# Mutating an antibody Fv against chorismate mutase

An arginine projects from a helix of chorismate mutase, offering a binder both a positive charge to pair with and a long side chain to lie against. Around it sit lysines, glutamates and a patch of leucines.

Target sequence: MVLRLYGIRGATTVKENESQEILKETGRLLETIMQENRLLEENVVSIIFTTTPDLNAEFPAKAARQLGLNNTPLLGTVEADVPHGLPKCIRILIHAYLETGSEIKHVYLNEAVNLRPDMVQKTLSW

Starting Fv: VH: QVQLQESGPGLVKPSETLSLTCTVSGFSVSDYNSHWVRQAPGKGLEWLGVIDYKGKTNYNTPFTSRLTISVDTSKNQFSLKLSSVTAADTAVYYCAREDDFPFDHWGQGTLVTVSS VL: EIVLTQSPDFQSVTPKEKVTITCRASQSLIFGFHWYQQKPDQSPKLLIKHVDELESGIPSRFSGSGSGTDFTLTINSLEAEDAATYYCQQSFKKPSTFGQGTKLEIK

Predicted starting complex, target first:
């Protein structure tokens, strides 16, 4: 088995800038990415979380620890404050080793589905 | 119209294998995760297991040695086999579709009685 | 395994009353909490997904709330057709589990 490093992306939105909403939607997004790509923590190198500036009530990375990713390097940061950008948005970037030739599934939930209007795949898990 | 329908024998003898098929329409089994849930008469709901759209299974702990869930994409069906049944396995069996974690559509259920 | 404990087990209620049903999880849930309705001799029906999101086609008198270990289903003005058994479910960790059920009867 030959492994290759892949980047895997996802995004979602939250209803309000509240700790429980941030944790809920981050955890939902992260678990969906992990399941869609059959990721095991041992294959994950790093996870980067971004928030739009209107989200500061909680660290999204806390959701990864609550999912049991206790040994994975996590980094949180803020997105550029772009006036026409999607508000209340959380993004995730995962770097992970997978078998060479694996089909990567990027995940967009809630209002973030509008970030990729060119996606026509009906097979994305919901 | 999304539909799921359970089928199979309603009576199974103790120690034999309970075998059920869920036939789906209005969607493809290859696009969603597929679950089995049962309900003993007068009791609550018990999750049995799942086969995800990529074919990976996960079974509830008491059933790991007896349960097999499989899919046949060409027939748009998924199936359950439960071996070594006893009277405790008498229940209404439901198949269900998962859409982003909740089970949004369920079959009508089929009663399976385990009796001599 | 995450155990869900509903309260009450049974409630006899008058039409037009506000009804609340609670569900307590044995571990904190970040996400993956849902409510189902099951009428006699019918399969379960999804009412509320992801704590507070009303499923399409479900009347607005139903609402959900909660976080952590404590979750609530509210029926704001009970209708006769709401006589049913209600189940909470967690899909946060495998194995997925259901509460023991709460039966509502009309009186």
């Amino acid at each position: 088995m030959v492994l290759r490093l892949y980047g895997i992306r996802g995004a979602t939105t939250v209803k309000e800038n509240e700790s429980q909403e941030i944790l809920k939607e981050t955890g939902r997004l992260l678990e969906t990415i992990m399941q869609e790509n059959r990721l095991l923590e041992e294959n994950v190198v790093s996870i980067i979380f971004t928030t739009t500036p209107d989200l500061n009530a909680e660290f999204p990375a806390k959701a990864a620890r609550q999912l049991g990713l206790n040994n994975t390097p996590l980094l949180g940061t803020v997105e550029a404050d772009v006036p026409h950008g999607l508000p209340k948005c959380i993004r995730i970037l995962i770097h992970a080793y997978l078998e060479t030739g694996s089909e990567i599934k990027h995940v967009y939930l809630n209002e973030a589905v509008n970030l990729r209007p060119d996606m026509v795949q009906k097979t994305l898990s919901w | 119209q999304v539909q799921l329908q359970e089928s199979g024998p309603g009576l199974v003898k103790p120690s034999e294998t309970l075998s059920l098929t869920c036939t789906v329409s209005g969607f493809s089994v290859s696009d969603y995760n597929s679950h089995w849930v049962r309900q003993a008469p007068g009791k609550g709901l018990e999750w049995l297991g799942v086969i995800d759209y990529k074919g990976k299974t996960n079974y509830n702990t008491p059933f790991t040695s007896r349960l097999t869930i499989s899919v046949d994409t060409s027939k748009n069906q998924f199936s359950l086999k439960l071996s070594s049944v006893t009277a405790a396995d008498t229940a209404v069996y439901y198949c269900a579709r998962e859409d982003d974690f909740p089970f949004d559509h369920w079959g009508q259920g089929t009663l399976v009685t385990v009796s001599s | 395994e995450i155990v869900l404990t509903q309260s009450p087990d049974f409630q006899s209620v008058t039409p037009k009353e506000k009804v609340t049903i609670t569900c307590r999880a044995s571990q904190s849930l970040i996400f993956g909490f849902h409510w189902y309705q099951q009428k006699p001799d019918q399969s379960p029906k999804l009412l509320i997904k992801h704590v507070d999101e009303l499923e399409s086609g479900i009347p607005s008198r139903f609402s959900g709330s909660g976080s952590g270990t404590d979750f609530t289903l509210t029926i704001n003005s009970l209708e006769a057709e709401d006589a049913a058994t209600y189940y909470c479910q967690q899909s946060f960790k495998k194995p997925s589990t259901f509460g023991q059920g709460t039966k509502l009867e009309i009186k």

Every structure here was computed, and every binding outcome was inferred from those structures rather than measured. Numbering is sequential along each chain, not by an antibody scheme. Binder residues are labelled VH or VL, and unlabelled residues belong to the target.

In the starting model that arginine, Arg28, formed salt bridges with VH Asp100 and VL Glu53 and touched VH Phe101, VL Phe31 and VL His50. Each mutant was made from, and compared with, the best design at that point, called the parent sequence.

## VH tyrosine 53 to phenylalanine and VH lysine 54 to aspartate

For the Fv in complex with the target, this pair of CDR-H2 mutations was predicted to enhance affinity. VH Lys54 had hydrogen-bonded to the backbone of Glu36 and made a backbone hydrogen bond with Arg38, but it also held a positive charge beside that arginine. Aspartate gave up the hydrogen bonds, stayed against Arg38 and formed a salt bridge with it, while VH Asp52 lost its own. VH Phe53 still rested on Glu36, without the tyrosine's hydrogen bond to that residue or its contact with Ser125.

Turning repulsion into attraction was the likeliest benefit, although neither mutation was tested alone. Both entered the parent sequence.

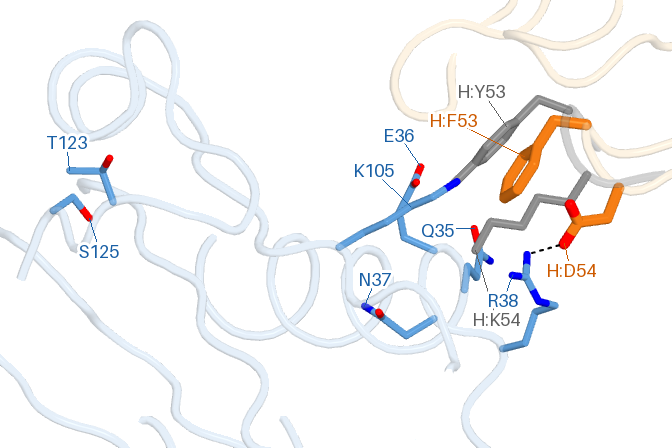
VH tyrosine 53 to phenylalanine and VH lysine 54 to aspartate, with old side chains gray, new ones orange, and target residues including Glu36, Arg38 and Ser125 blue. These views use one predicted model apiece and draw its polar contacts as dashes; some don't hold up in repeat predictions, and the text doesn't count them.

## VH aspartate 100 to asparagine and VL phenylalanine 92 to asparagine

This mutant was expected to lose much of its affinity for the target. In the parent, VH Asp100 in CDR-H3 paired with Arg28, and VL Phe92 in CDR-L3 lay against Leu67. The mutant could not be placed reliably, so its contacts were unknown. One asparagine removed a charge while keeping the shape, and the other replaced a hydrophobic ring with a small polar group. Either could have been responsible, and neither was kept.

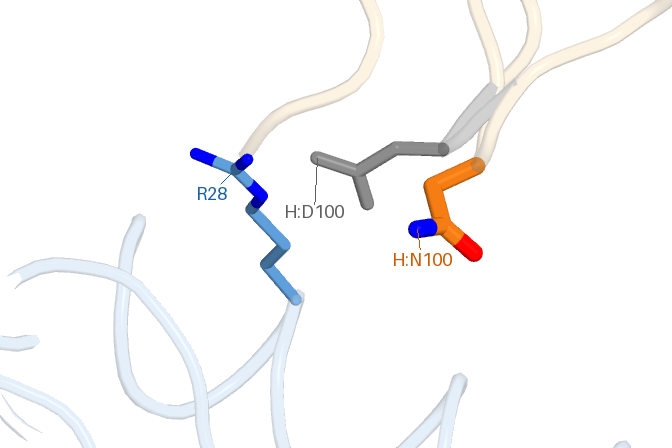
VH aspartate 100 to asparagine beside Arg28, with the mutant laid onto the parent's pose.

## VL histidine 50 to glutamine

For this CDR-L2 mutation, the predicted binding verdict was strongly unfavorable. VL His50 had made a backbone hydrogen bond with Lys24 and leaned on Arg28, whereas glutamine gave no dependable model of the complex. Because the mutation stood alone, the loss could be assigned to this position. Glutamine can form hydrogen bonds but is flexible and has no ring, which suggested that the flat imidazole mattered beside the arginine. Histidine stayed.

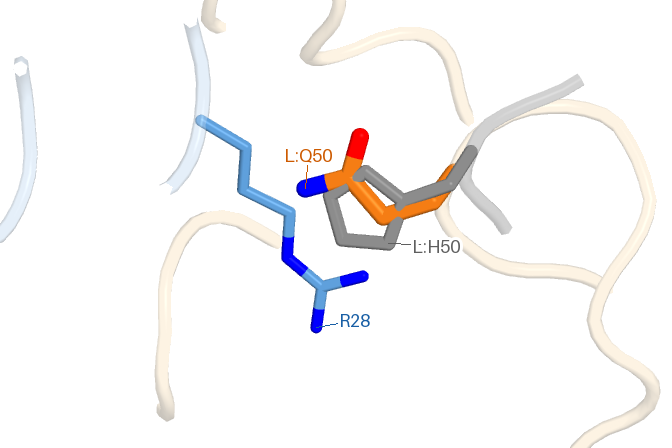
VL histidine 50 to glutamine, shown with Arg28.

## VL isoleucine 30 to phenylalanine and VL histidine 50 to glutamate

Binding was modelled for these two mutations, which hurt it badly. VL Ile30 in CDR-L1 had touched Gln66, and a phenylalanine may have been too bulky there. Glutamate at VL position 50 might seem a natural partner for Lys24 and Arg28, but like glutamine it removed the ring. With no trustworthy pose to examine, the two effects could not be separated. The parent sequence was unchanged.

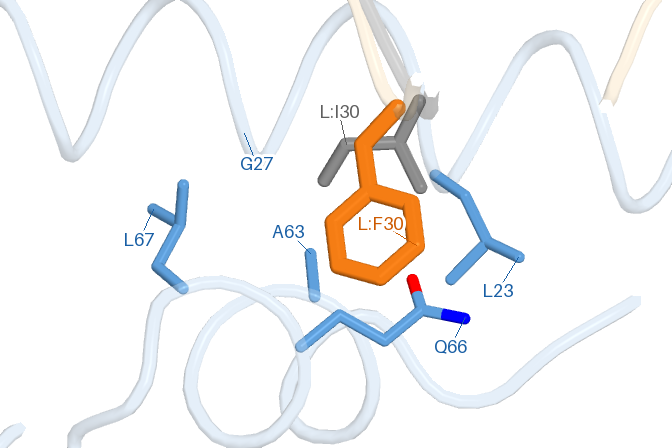
VL isoleucine 30 to phenylalanine, laid onto the parent's pose near Leu23, Ala63, Gln66 and Leu67.

## VH aspartate 54 to glutamate and VL phenylalanine 31 to serine

The predicted call for this pair was a large reduction in binding. VL Phe31 in CDR-L1 had spread across Lys24, Gly27, Arg28, Glu31 and Leu67. A glycine leaves room on a helix surface for a ring to settle, and serine is far too small to fill such a space. At VH position 54, glutamate preserved the charge that paired with Arg38 but lengthened the side chain. No convincing complex emerged, and the lost ring was the more plausible, though unproven, cause. Both mutations were dropped.

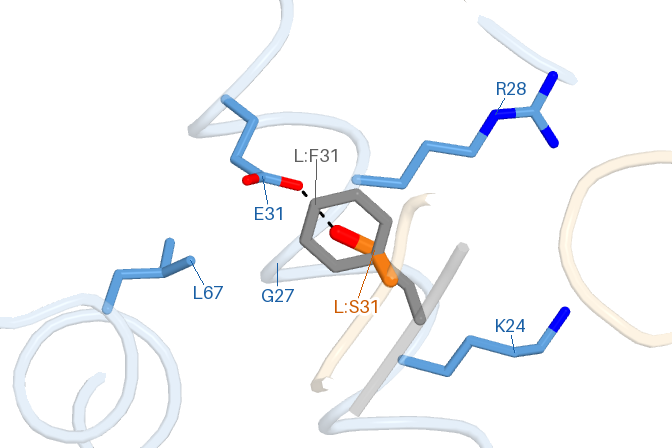
VL phenylalanine 31 to serine among Lys24, Gly27, Arg28, Glu31 and Leu67.

## VH phenylalanine 101 to asparagine

This CDR-H3 mutation weakened predicted binding. VH Phe101 had rested against Glu31, which asparagine only grazed, and VH Asp54 also lost its packing against Arg38. A glutamate has a nonpolar stem beneath its charge, and the broad ring probably covered it better than a short amide could. The parent sequence kept phenylalanine.

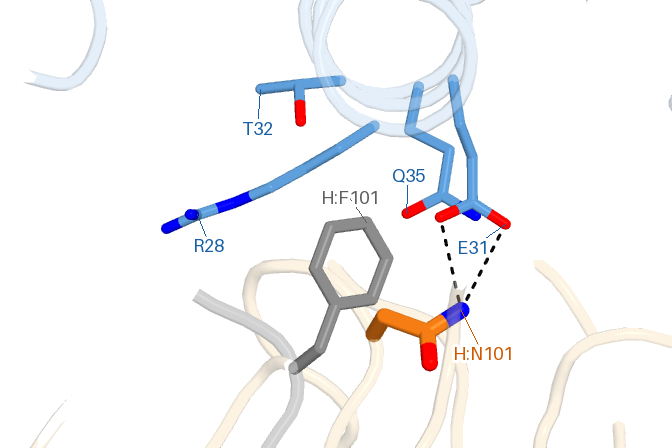
VH phenylalanine 101 to asparagine, with Arg28, Glu31, Thr32 and Gln35.

## VH phenylalanine 53 to tyrosine and VL phenylalanine 31 to serine

In complex with the target, this combination was computed to reduce affinity sharply. Tyrosine restored the hydroxyl that had bonded to Glu36 in the starting design, but the pose was too uncertain to show whether that bond returned. Serine again removed the ring lying between Arg28 and Leu67. Its poor showing with two different conservative partners strengthened the case that VL Phe31 mattered. Neither mutation was retained.

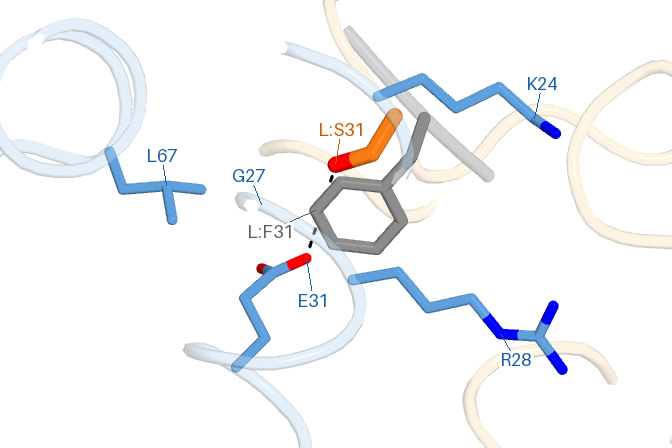
VL phenylalanine 31 to serine, facing Gly27, Arg28, Glu31 and Leu67.

## VH aspartate 100 to lysine and VL isoleucine 30 to glutamine

This mutant was predicted to lose a great deal of affinity. Lysine put a positive charge where VH Asp100 had paired with Arg28, presumably replacing attraction with repulsion. Glutamine substituted a flexible polar chain for the branched hydrocarbon beside Gln66. No reliable binding arrangement was found, so the share of each mutation remained open, and the parent sequence stood.

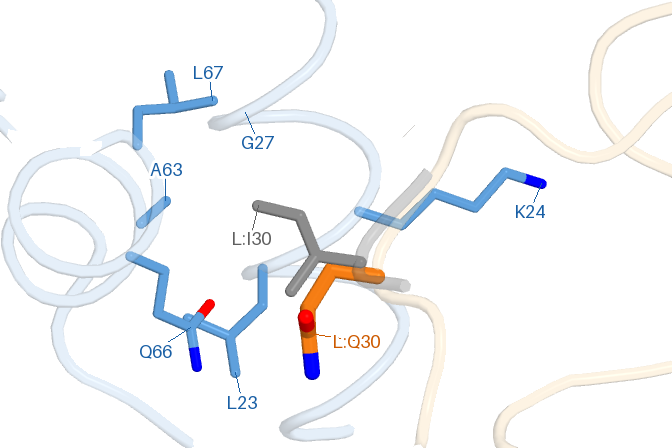
VL isoleucine 30 to glutamine near Leu23, Ala63, Gln66 and Leu67.

## VL valine 51 to isoleucine and VL glutamate 53 to aspartate

For these CDR-L2 mutations, the computed binding verdict was favorable. VL Glu53 had formed a salt bridge with Arg28. The shorter aspartate paired instead with Lys15 and Lys24, joining VL Asp52 at those lysines, although it remained near the like charge of Glu25. VL position 51 only brushed Lys24, whether it held valine or isoleucine.

The change of charge partners offered the more visible explanation, but a contribution from isoleucine could not be excluded. Both mutations were carried forward.

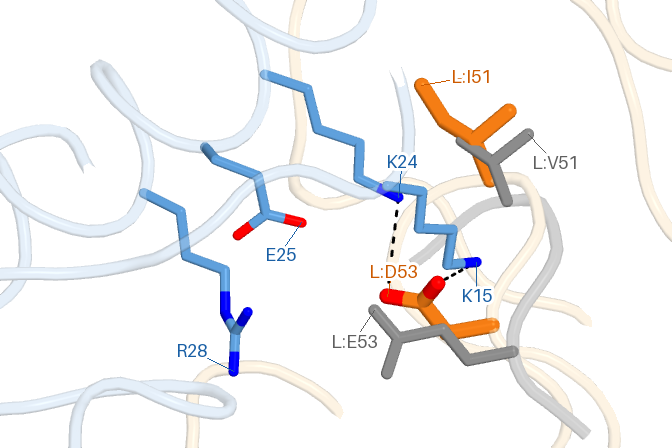
VL valine 51 to isoleucine and VL glutamate 53 to aspartate, with Lys15, Lys24, Glu25 and Arg28.

## VL histidine 50 to aspartate and VL aspartate 52 to glutamine

When binding was modelled for this pair, it suffered severely. VL Asp52 had bridged to Lys15 and Lys24. Glutamine would ease its repulsion with Glu21, but at the cost of those salt bridges. Aspartate supplied an acid at VL position 50 while removing the ring beside Arg28. The mutant had no well-defined pose, suggesting that preserving the loop's net charge was not enough. It was set aside.

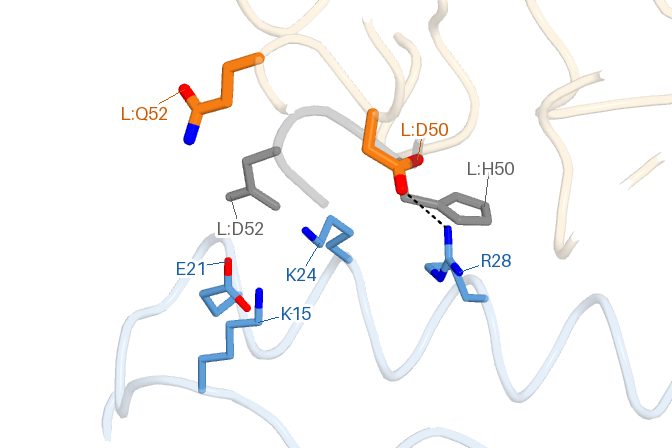
VL histidine 50 to aspartate and VL aspartate 52 to glutamine, with Lys15, Glu21, Lys24 and Arg28.

## VH phenylalanine 101 to valine and VL histidine 50 to alanine

Here the predicted call was greatly reduced binding. In this parent, both rings touched Arg28, and VH Phe101 also lay on Glu31. Valine and alanine are nonpolar but much smaller, and probably left that surface poorly covered, although the model was too uncertain to confirm it. The parent sequence retained both rings.

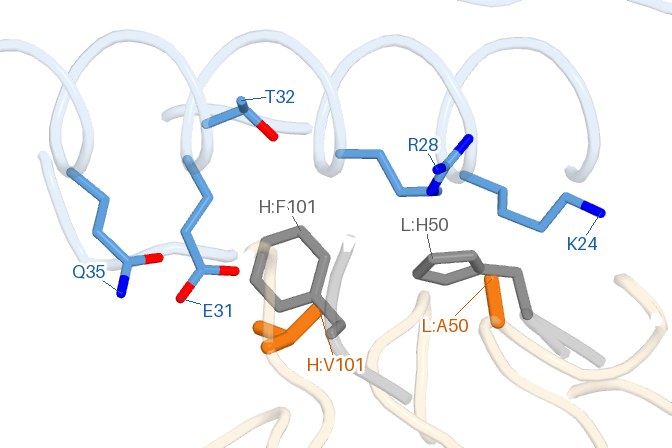
VH phenylalanine 101 to valine and VL histidine 50 to alanine, around Lys24, Arg28 and Glu31.

## VH proline 102 to alanine

This CDR-H3 mutation improved predicted binding. Neither proline nor alanine made a persistent contact with the target, so contacts did not explain the gain. Proline restricts the backbone, and its removal may have let the neighboring VH Asp100 and VH Phe101 sit more comfortably. Alanine joined the parent sequence.

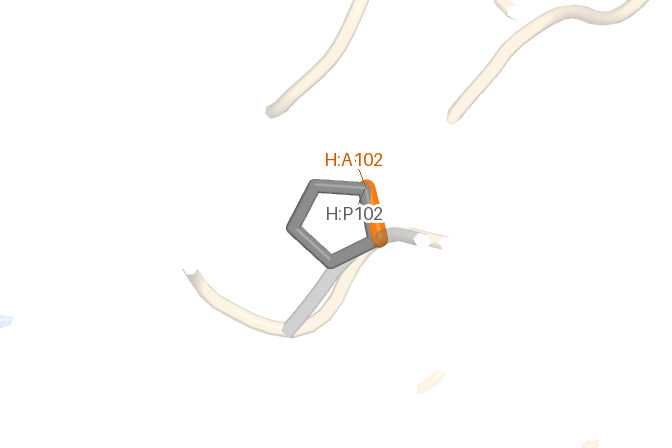
VH proline 102 to alanine, with no target residue near enough to be drawn.

## VL phenylalanine 31 to tyrosine and VL aspartate 53 to proline

For the bound Fv, these mutations were predicted to be strongly affinity-reducing. Tyrosine added a hydroxyl to the ring lying against Gly27, Arg28, Glu31 and Leu67, where it may have lacked room or a partner. Proline removed the charge that paired with Lys15 and Lys24 and could also have distorted CDR-L2. No credible pose was available to distinguish these possibilities, and both mutations were discarded.

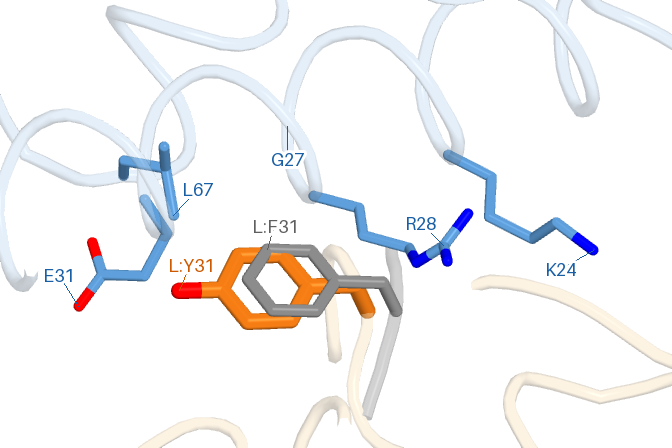
VL phenylalanine 31 to tyrosine, laid onto the parent's pose beside Gly27, Arg28, Glu31 and Leu67.

## VH phenylalanine 101 to leucine

The leucine mutant was expected to lose affinity by a wide margin. Leucine still lay against Glu31, so the local contact did not account for the result. Elsewhere, VL His50 lost its packing against Lys24, and VL Lys49 came close to the like-charged Arg28, although VL Asp53 gained a salt bridge with that arginine. Together with the asparagine and valine mutants, this suggested that the ring's shape helped seat the Fv in a way that hydrophobicity alone could not. Phenylalanine remained.

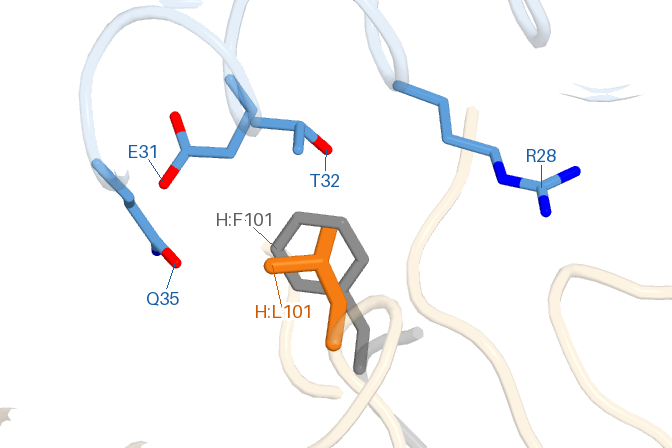
VH phenylalanine 101 to leucine, with Arg28, Glu31, Thr32 and Gln35.

## VH serine 34 to asparagine and VL isoleucine 51 to valine

The modelled binding verdict on this pair was unfavorable. VH position 34 in CDR-H1 had no lasting target contact with either side chain, and VL position 51 still only skimmed Lys24. However, VL Asp53 exchanged its salt bridge with Lys24 for one with Arg28, VL His50 stopped packing against Lys24, and VL Lys49 approached Arg28. The effect appeared indirect and could have come from either mutation. The parent sequence was kept.

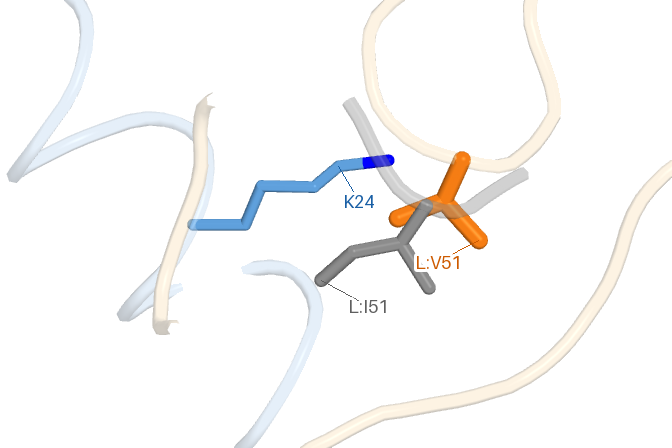
VL isoleucine 51 to valine beside Lys24.

## VL phenylalanine 31 to aspartate and VL aspartate 53 to tryptophan

These mutations greatly weakened predicted binding. Aspartate put a small acid where a ring had covered Gly27 and Leu67, and near the negative charge of Glu31. Tryptophan put a large neutral ring where an acid had paired with two lysines. Both exchanges looked poorly matched to their surroundings, but the mutant could not be positioned with confidence. Neither was adopted.

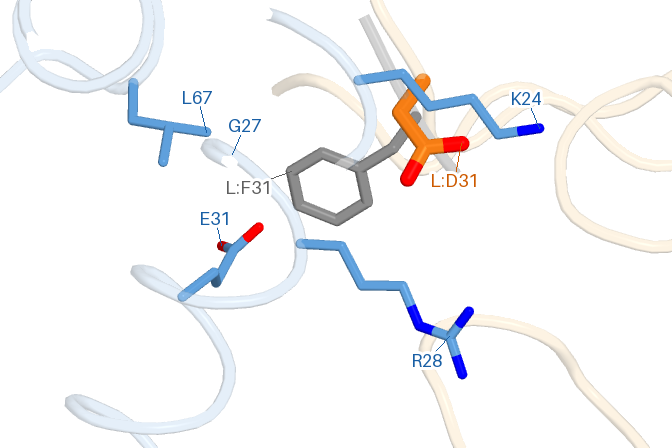
VL phenylalanine 31 to aspartate among Lys24, Gly27, Arg28, Glu31 and Leu67.

## The mutations carried forward

The best design was the one obtained with VH proline 102 to alanine. It also carried VH Phe53, VH Asp54, VL Ile51 and VL Asp53. It was predicted to bind far better than the starting Fv, and its interface was modelled with confidence.

Best sequence: VH: QVQLQESGPGLVKPSETLSLTCTVSGFSVSDYNSHWVRQAPGKGLEWLGVIDFDGKTNYNTPFTSRLTISVDTSKNQFSLKLSSVTAADTAVYYCAREDDFAFDHWGQGTLVTVSS VL: EIVLTQSPDFQSVTPKEKVTITCRASQSLIFGFHWYQQKPDQSPKLLIKHIDDLESGIPSRFSGSGSGTDFTLTINSLEAEDAATYYCQQSFKKPSTFGQGTKLEIK

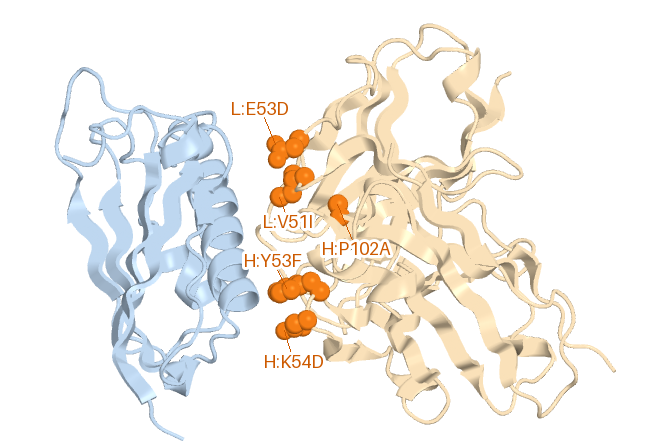
The whole complex, with the target pale blue, the Fv pale orange, and side chains that differ from the start as orange spheres.

## What this target wants from a binder

The predictions favored rings at the center of the site: VH Phe101 against Glu31, VL His50 against Lys24 and Arg28, and VL Phe31 over Gly27 and its neighbors. Single mutations supported the first two, while every paired mutant that altered the third fared much worse. VL Ile30 added packing against Leu23, Ala63 and Gln66, and VL Phe92 against Leu67, though neither was tested alone.

Around this center, the models favored aspartates opposite the target's basic residues: VH Asp54 at Arg38, VH Asp100 at Arg28, and VL Asp52 and VL Asp53 at Lys15 and Lys24. Away from direct contact, they preferred alanine to proline at VH position 102.

The changes to avoid, on these predictions, were replacing the central rings with polar or aliphatic side chains, removing the paired acids, and setting a lysine beside either arginine. An acid was no evident substitute for a ring, even next to a positive charge.